Mutating an antibody against a Staphylococcus restriction endonuclease

The target is a restriction endonuclease from Staphylococcus, possibly just one domain of it: MKNENKKIVVQAKRSSSKIGIKAVQEIYTAQRFYGADEAWIVTNSFYTKSAVELGKACSIIMKDRNTLSKWIISINPDFSNNEKCPRCNHELVVRTSKNGQFLGCSNYPNCKYTRNI

The starting antibody Fv, with heavy and light chains each numbered sequentially: VH: EVQLQESGPSLVKPSQTLSLTCSVTGDSVDDDQDSWIRKFPGNKLEYMGYINYDGILHYHPSLKSRISITRDTSKNQYYLQLNSVTTEDTATYYCARGIFEYWGQGTSVTVSS VL: DIVLTQSPATLSVTPGDSVSLSCRASQSVMAMFHWYQQKSHESPRLLIKYISRSHSGIPSRFSGSGSGTDFTLSINSVETEDFGMYFCQQFWSLPYTFGGGTKLEIK

Predicted structure:
Amino acid sequence: MKNENKKIVVQAKRSSSKIGIKAVQEIYTAQRFYGADEAWIVTNSFYTKSAVELGKACSIIMKDRNTLSKWIISINPDFSNNEKCPRCNHELVVRTSKNGQFLGCSNYPNCKYTRNI
Amino acid sequence: EVQLQESGPSLVKPSQTLSLTCSVTGDSVDDDQDSWIRKFPGNKLEYMGYINYDGILHYHPSLKSRISITRDTSKNQYYLQLNSVTTEDTATYYCARGIFEYWGQGTSVTVSS
Amino acid sequence: DIVLTQSPATLSVTPGDSVSLSCRASQSVMAMFHWYQQKSHESPRLLIKYISRSHSGIPSRFSGSGSGTDFTLSINSVETEDFGMYFCQQFWSLPYTFGGGTKLEIK
């Protein structure tokens, strides 16, 4: 039985505007340079139509604001709820830091509210 | 459906500035990458430059001293200026979106005295 | 700049023939490669995207293949509407570049 170790390259993009084809090309290049089995882009924003199409063609896993929130909730069901930010009434999402997990506003970075779990 | 339409003069004198407009319908000019491309007599295509959704520009190096691409999101249009034209700038000019899935009809421009 | 060299420059065929058009890149363009058709007095039309993926509405007689630096557009059983210019294009590296074109004409 062999180890099922995967190399995954991940690019995290925090932006107030959409993410374009340049980001997809960057992660595609990184995947090939490192010989990674998978390539991911993760953003608190959304992608242009051209970026989505290119990502599909390059088999890049792309997480926008909505899909990232669903993924975080699926990892920790105890935090999956429709709780709202007390500042701006957007949903709270589970986020991870090197100090552990916390709840942050889904409208980040426009709203920087956070709370300990 | 996304549609693009070029407009502007069909004749420009040498040393003048060529100014063209691309009108976009079915999508916003700040939602993707919007480019200018030209076709010379003899059927040679040349990418000229783009303006990105966030306003970042790229110009073909051979044109960078003469080209300007701008946009107006309130009119849903983007523009080409090409300064100091010569007869070698005679071409059909196209606007195109994304990585060129959508093209305008093209507008023929002749540079002649 | 990445140079794309198309061959042949002209291809004369009879309707019903099957043909292959070649495009060679001066360096790898990975999968960032498209084929276009342009008929007289028309705008370029995207045929094949990302080397081998058919664009929406393109007849199945058009197919693309290749990798890296060597690319082929194949047309099985050419129809009269297929005559015109064919261009390859790379978008791996700026400036984006086009091939010099292949004219498909009636024999």

All structures and binding outcomes here are computed predictions, not measurements.

Candidate 1. How does binding shift, if at all, when heavy G98R and light Y50T go into the starting design, our first reference? Prediction: it shifts upward. Heavy G98 only grazes target S50, whereas arginine reaches across to pack against target K49, despite their shared positive charge. The smaller light T50 keeps target A57 but lets go of E53 and L54, and an unfavorable pairing of heavy E101 with target E53 disappears. Either mutation could be responsible, and both enter the reference.

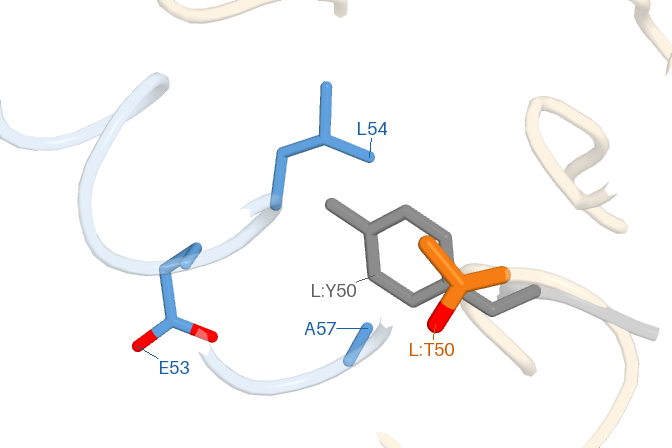
Light Y50T beside target E53, L54 and A57, with the old side chain in gray, the new one in orange and target residues in blue. In every panel, a dashed line is a polar contact in that particular model; the discussion ignores those that don't recur across predictions.

Candidate 2. Do heavy D32Y and light Y96H make this antibody a weaker binder? Prediction: yes, far weaker, with no reliable placement on the target. In the reference, heavy D32 hydrogen-bonds to the backbone of target K49 and S50 and to the S50 side chain, while light Y96 only brushes target I21. Replacing that compact carboxylate with a bulky ring is the likelier cause. The reference stands.

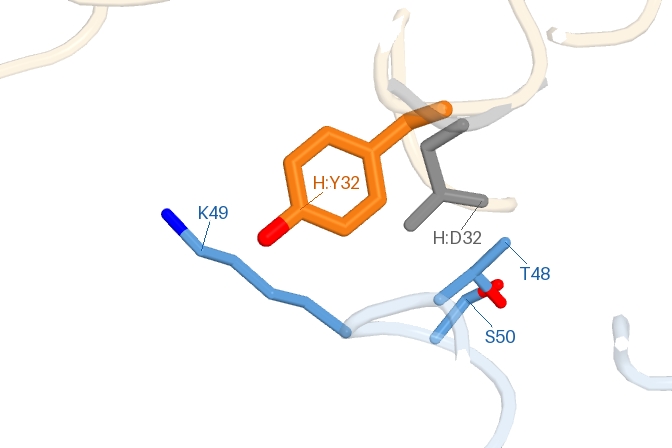
Heavy D32Y, laid onto the reference pose, with target T48, K49 and S50.

Candidate 3. With heavy R98N and light F91V, would the complex be more or less stable? Prediction: less stable. Both side chains shrink. Heavy N98 hardly reaches target K49, and light V91 loses the phenylalanine's packing on target L54 and its backbone hydrogen bond to Q25. New contacts from heavy I99 and light W92 apparently do not compensate, and neither mutation is kept.

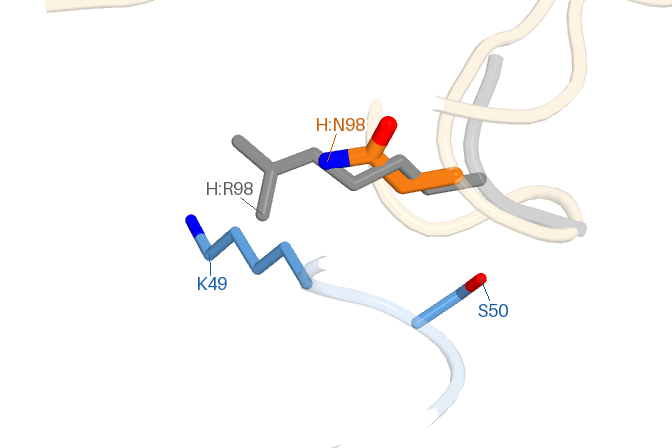
Heavy R98N near target K49 and S50.

Candidate 4. What do heavy Y53Q and light A31F do to the strength of the complex? Prediction: they strengthen it. Light A31 scarcely touches the target, but phenylalanine packs against its Y28, A57 and C58, a largely nonpolar patch well suited to a ring. Heavy Q53 gives up target G20 while retaining the hydrogen bond to the K18 backbone and the packing on K18 and T48. The added nonpolar contact is a plausible explanation, though heavy D54 also gains a hydrogen bond to target S17. This pair joins the reference.

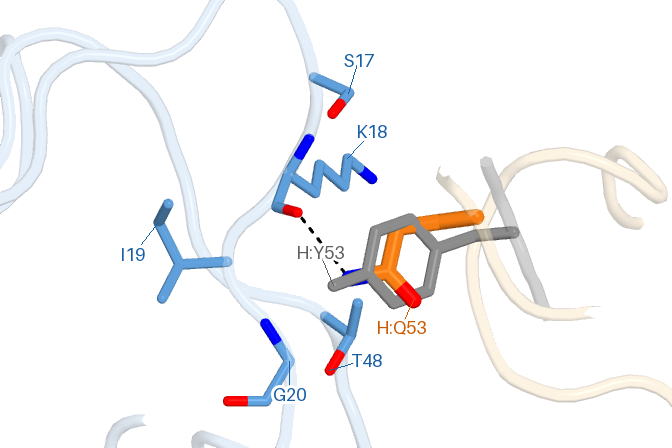
Heavy Y53Q among target S17, K18, I19, G20 and T48.

Candidate 5. Does binding shift with light T50N and light F91T? Prediction: it stays about the same. Light N50 rests on target A57 just as threonine does. Light T91 loses the ring's packing on target I21 and L54, while heavy D27 picks up a salt bridge to target K49 and heavy D32 packs on target S50. These changes may cancel, so the ring does not look indispensable. The reference is unchanged.

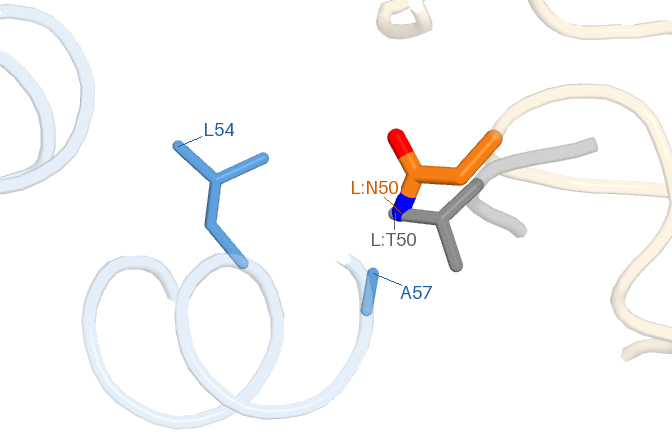
Light T50N with target L54 and A57.

Candidate 6. Is the antibody a weaker binder with heavy D32N and light T50L? Prediction: yes, by a wide margin, and no dependable pose emerges. Asparagine is nearly the shape of aspartate, but it removes the charge and swaps an acceptor oxygen for a donor group. That could disrupt the hydrogen bonds to target K49 and S50. Light L50, replacing a contact with target A57, may contribute too. Both are dropped.

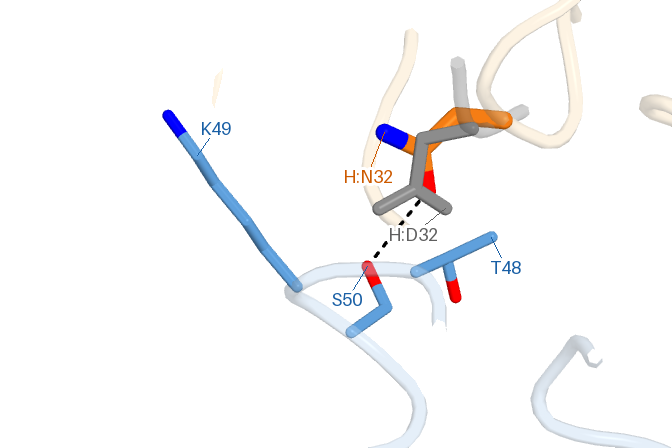
Heavy D32N next to target T48, K49 and S50.

Candidate 7. If heavy D31Y and heavy R98Q went in, would the complex be more or less stable? Prediction: less stable. Heavy Y31 packs against target K18 but cannot form the aspartate's salt bridge. Heavy Q98 still lies against target K49, as arginine does. The lost charge pair is the most obvious suspect, although light F91 also slips off target I21. We keep the reference.

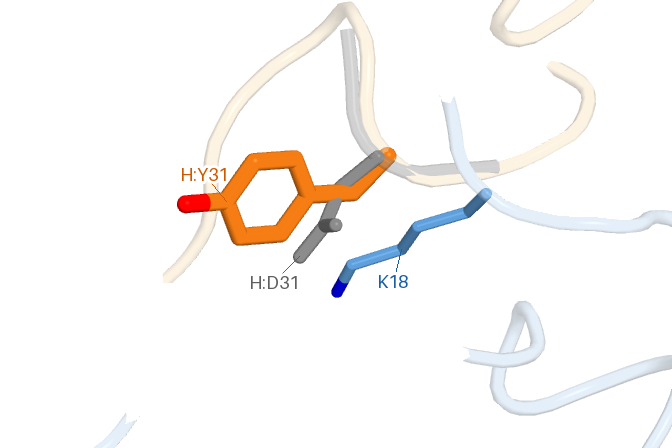
Heavy D31Y alongside target K18.

Candidate 8. What do heavy D32A and heavy D54G do to the complex? Prediction: they weaken it severely, leaving its arrangement uncertain. Alanine has no side-chain oxygens to replace the bonds from heavy D32 to target K49 and S50, and glycine cannot make the side-chain bond from heavy D54 to target S17. Large, similar-sized and small replacements for heavy D32 have now all accompanied a lost pose, which points toward that position. Neither mutation stays.

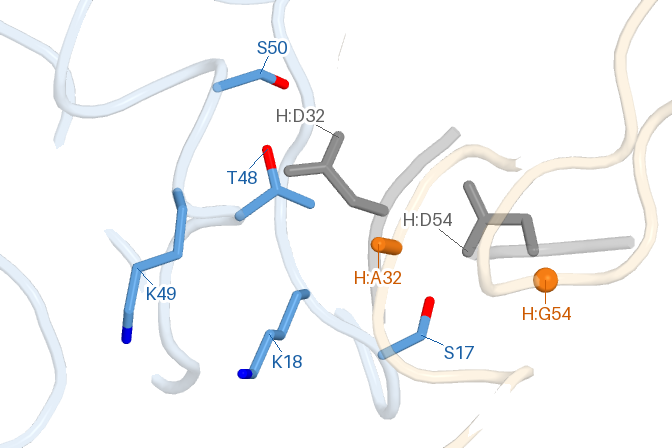
Heavy D32A and D54G, laid onto the reference pose, with target S17, K18, T48, K49 and S50.

Candidate 9. Which way, if any, does binding move with heavy D54K and light R53H? Prediction: it hardly moves. Heavy K54 packs against target S17 in place of hydrogen-bonding to it, so even a charge reversal seems tolerable here. Light H53 loses the arginine's salt bridge to target E53 and most of its contact with A57, but also escapes the like charge of target K56. That may be an even trade, and the reference remains.

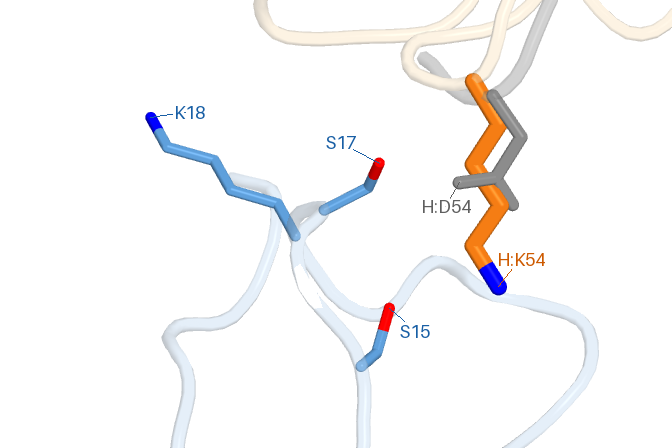
Heavy D54K near target S15, S17 and K18.

Candidate 10. Do heavy Q53E and heavy D54T weaken binding? Prediction: no, it is essentially unchanged. Heavy E53 moves its hydrogen bond from the backbone of target K18 to that of G20 and still packs on T48. Heavy T54 loses the bond to target S17 and only skims the loop. This target loop seems to accept several polar arrangements. Nothing is carried forward.

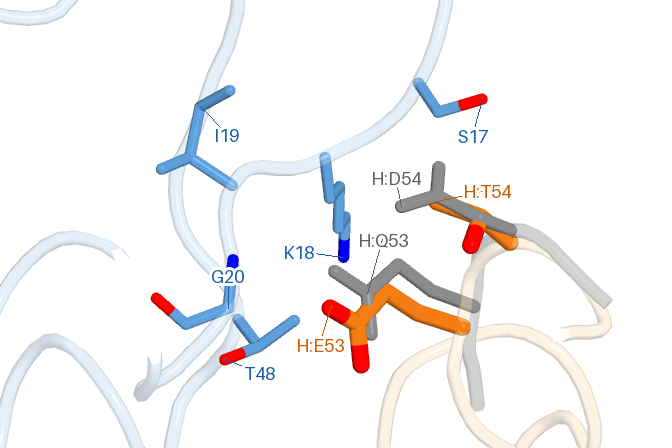
Heavy Q53E and D54T with target S17, K18, I19, G20 and T48.

Candidate 11. Would heavy D31Q and heavy D32L leave the complex more or less stable? Prediction: much less stable, with no trustworthy binding position. Neutral glutamine cannot preserve the salt bridge to target K18, and leucine has no polar side-chain atoms to offer target K49 and S50. Removing both neighboring carboxylates probably strips the heavy chain of its main polar hold. The reference keeps its aspartates.

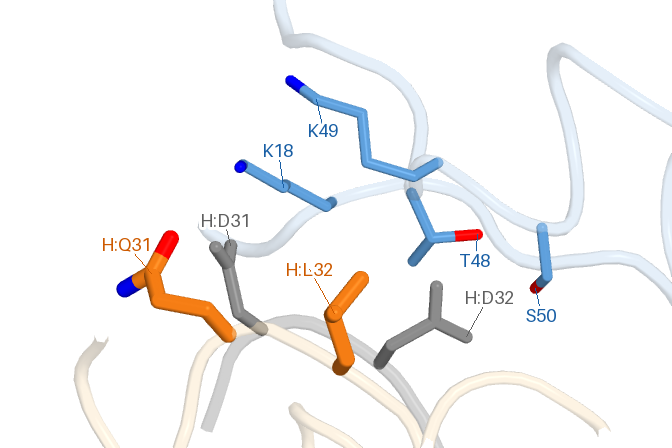
Heavy D31Q and D32L, laid onto the reference pose, with target K18, T48, K49 and S50.

Candidate 12. How do light M30D and light W92Q affect the strength of the complex? Prediction: they do nothing notable. Light M30 packs on target Y28 and R32; aspartate keeps Y28 and forms a salt bridge with R32. Light Q92 loses the tryptophan's packing on target Q25 and the backbone hydrogen bond to it, though light F91 now makes such a bond. A gain may be offsetting a loss. The reference stays as it is.

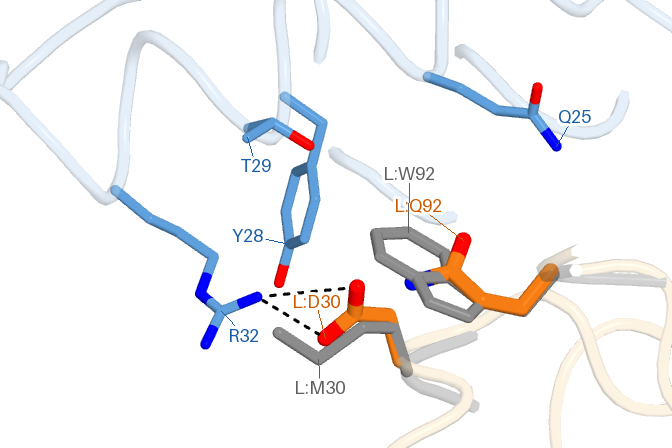
Light M30D and W92Q with target Q25, Y28, T29 and R32.

Candidate 13. Does binding shift with heavy D54E and light M30D? Prediction: it shifts upward. Light D30 again pairs with target R32 and packs on Y28, this time with light W92 in place. Heavy E54 gives up the hydrogen bond to target S17 and makes only glancing contact with S15 and S17. The salt bridge is therefore the more natural explanation, although neither mutation is tested alone. Both become part of the reference.

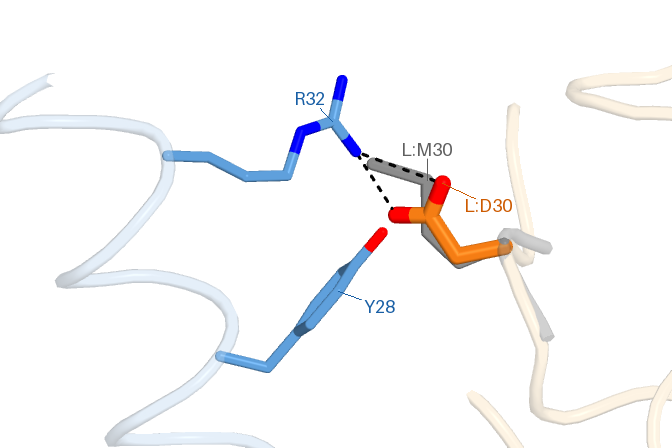
Light M30D beside target Y28 and R32.

Candidate 14. Do heavy R98G and light T50Y make for a weaker binder? Prediction: yes, weaker. They undo the mutations of candidate 1. Heavy G98 loses the packing on target K49. Light Y50 regains target E53 and L54, but the salt bridge from light R53 to target E53 disappears, as do contacts from heavy I99 and light M32. A larger footprint for one residue may come at its neighbors' expense. The reference retains heavy R98 and light T50.

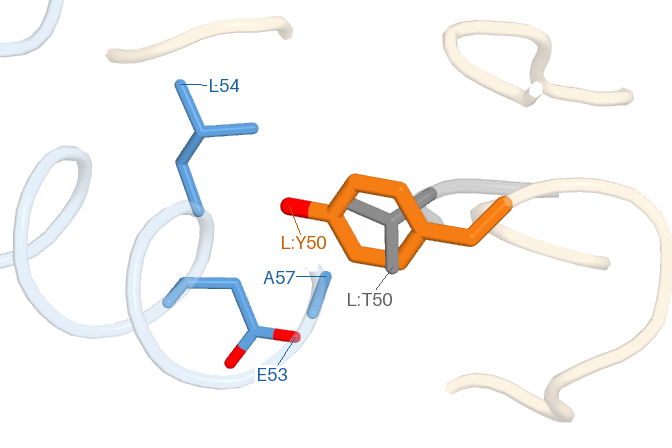
Light T50Y with target E53, L54 and A57.

Candidate 15. With heavy D31F and light F91Y, is the complex more or less stable? Prediction: far less stable. Heavy F31 loses both the salt bridge and the packing with target K18, and merely grazes T48. Light Y91 keeps target L54 and gains a backbone hydrogen bond to Q25, but leaves I21. The missing salt bridge echoes candidate 7, and the added hydroxyl may sit poorly in nonpolar surroundings. Both mutations are set aside.

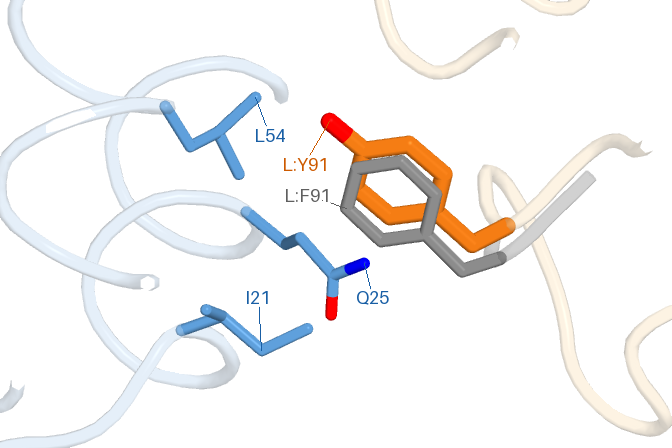
Light F91Y among target I21, Q25 and L54.

Candidate 16. What do light S52T and light Y96W do to the strength of the complex? Prediction: they weaken it greatly. Light position 52 has no lasting target contact with either residue, and light W96 packs on target I21, which tyrosine only brushes. Elsewhere, light R53 loses its salt bridge to target E53 and heavy I99 leaves target S50. The bigger ring might disturb the fit, but the contacts do not explain so large a drop. The reference holds.

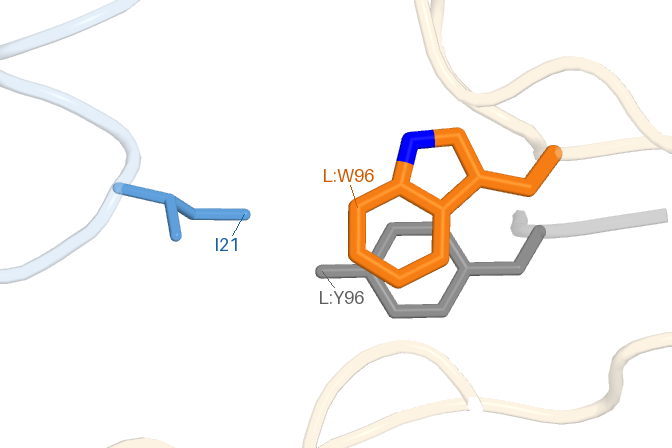
Light Y96W next to target I21.

Candidate 17. How does binding shift, if at all, with light K49N and light F91Y? Prediction: it shifts downward. Light K49, a framework residue, forms a salt bridge with target E53 that the short, neutral asparagine cannot. Light R53 loses its bridge too, leaving that glutamate without either partner. Light Y91 again keeps target L54 and loses I21. Either mutation could contribute, and neither is adopted.

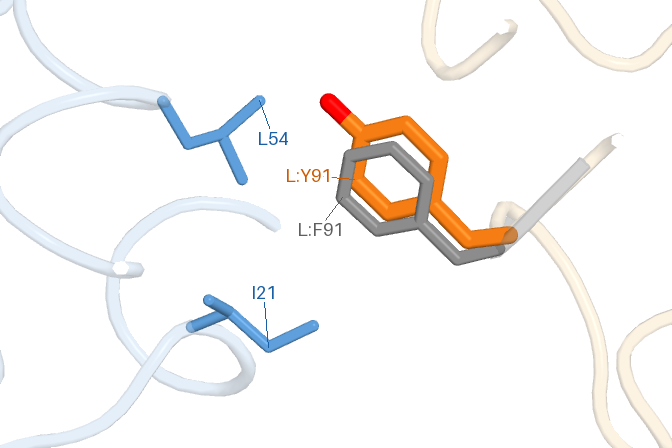
Light F91Y with target I21 and L54.

The best design overall is candidate 13, carrying heavy Y53Q, D54E and G98R and light M30D, A31F and Y50T. Its predicted binding is far better than that of the starting design, and its modelled interface is moderately confident.

Final sequence: VH: EVQLQESGPSLVKPSQTLSLTCSVTGDSVDDDQDSWIRKFPGNKLEYMGYINQEGILHYHPSLKSRISITRDTSKNQYYLQLNSVTTEDTATYYCARRIFEYWGQGTSVTVSS VL: DIVLTQSPATLSVTPGDSVSLSCRASQSVDFMFHWYQQKSHESPRLLIKTISRSHSGIPSRFSGSGSGTDFTLSINSVETEDFGMYFCQQFWSLPYTFGGGTKLEIK

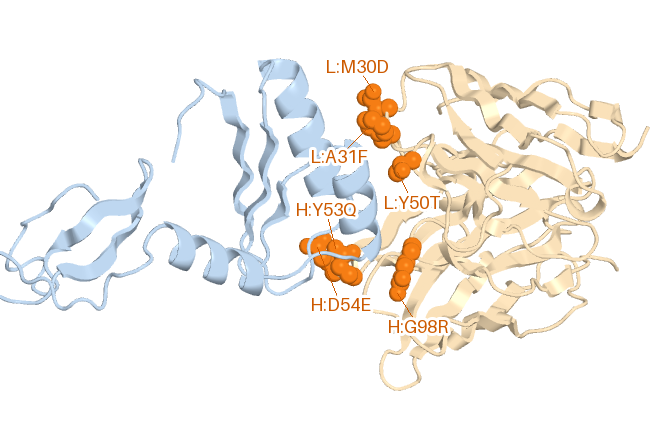
The whole final complex, with the target in pale blue, the antibody in pale orange and side chains that differ from the start as orange spheres.

So what does this target want? Since the mutations come in pairs, the lessons for single positions are inferences. Above all, the predictions favor aspartate at heavy 32, hydrogen-bonded to target K49 and S50: every candidate that replaces it loses a reliable pose. Around it, they favor matched charges, with heavy D31 facing target K18, light D30 facing target R32, and light K49 facing target E53.

They also favor nonpolar packing along the target's helices: light F31 on Y28, A57 and C58, light F91 on I21 and L54, and light W92 on Q25. Heavy I99 and light M32 add to this surface but are never varied. A long arginine at heavy 98, paired with a compact threonine at light 50, is preferred to the original glycine and tyrosine. Heavy 53 and 54 appear to accept a range of polar side chains, and light 53 has some latitude.

The predictions argue against removing the carboxylates at heavy 31 and 32 or the positive charge at light 49. They also discourage tyrosine at light 91 and replacing light Y96, even where the new ring adds a contact.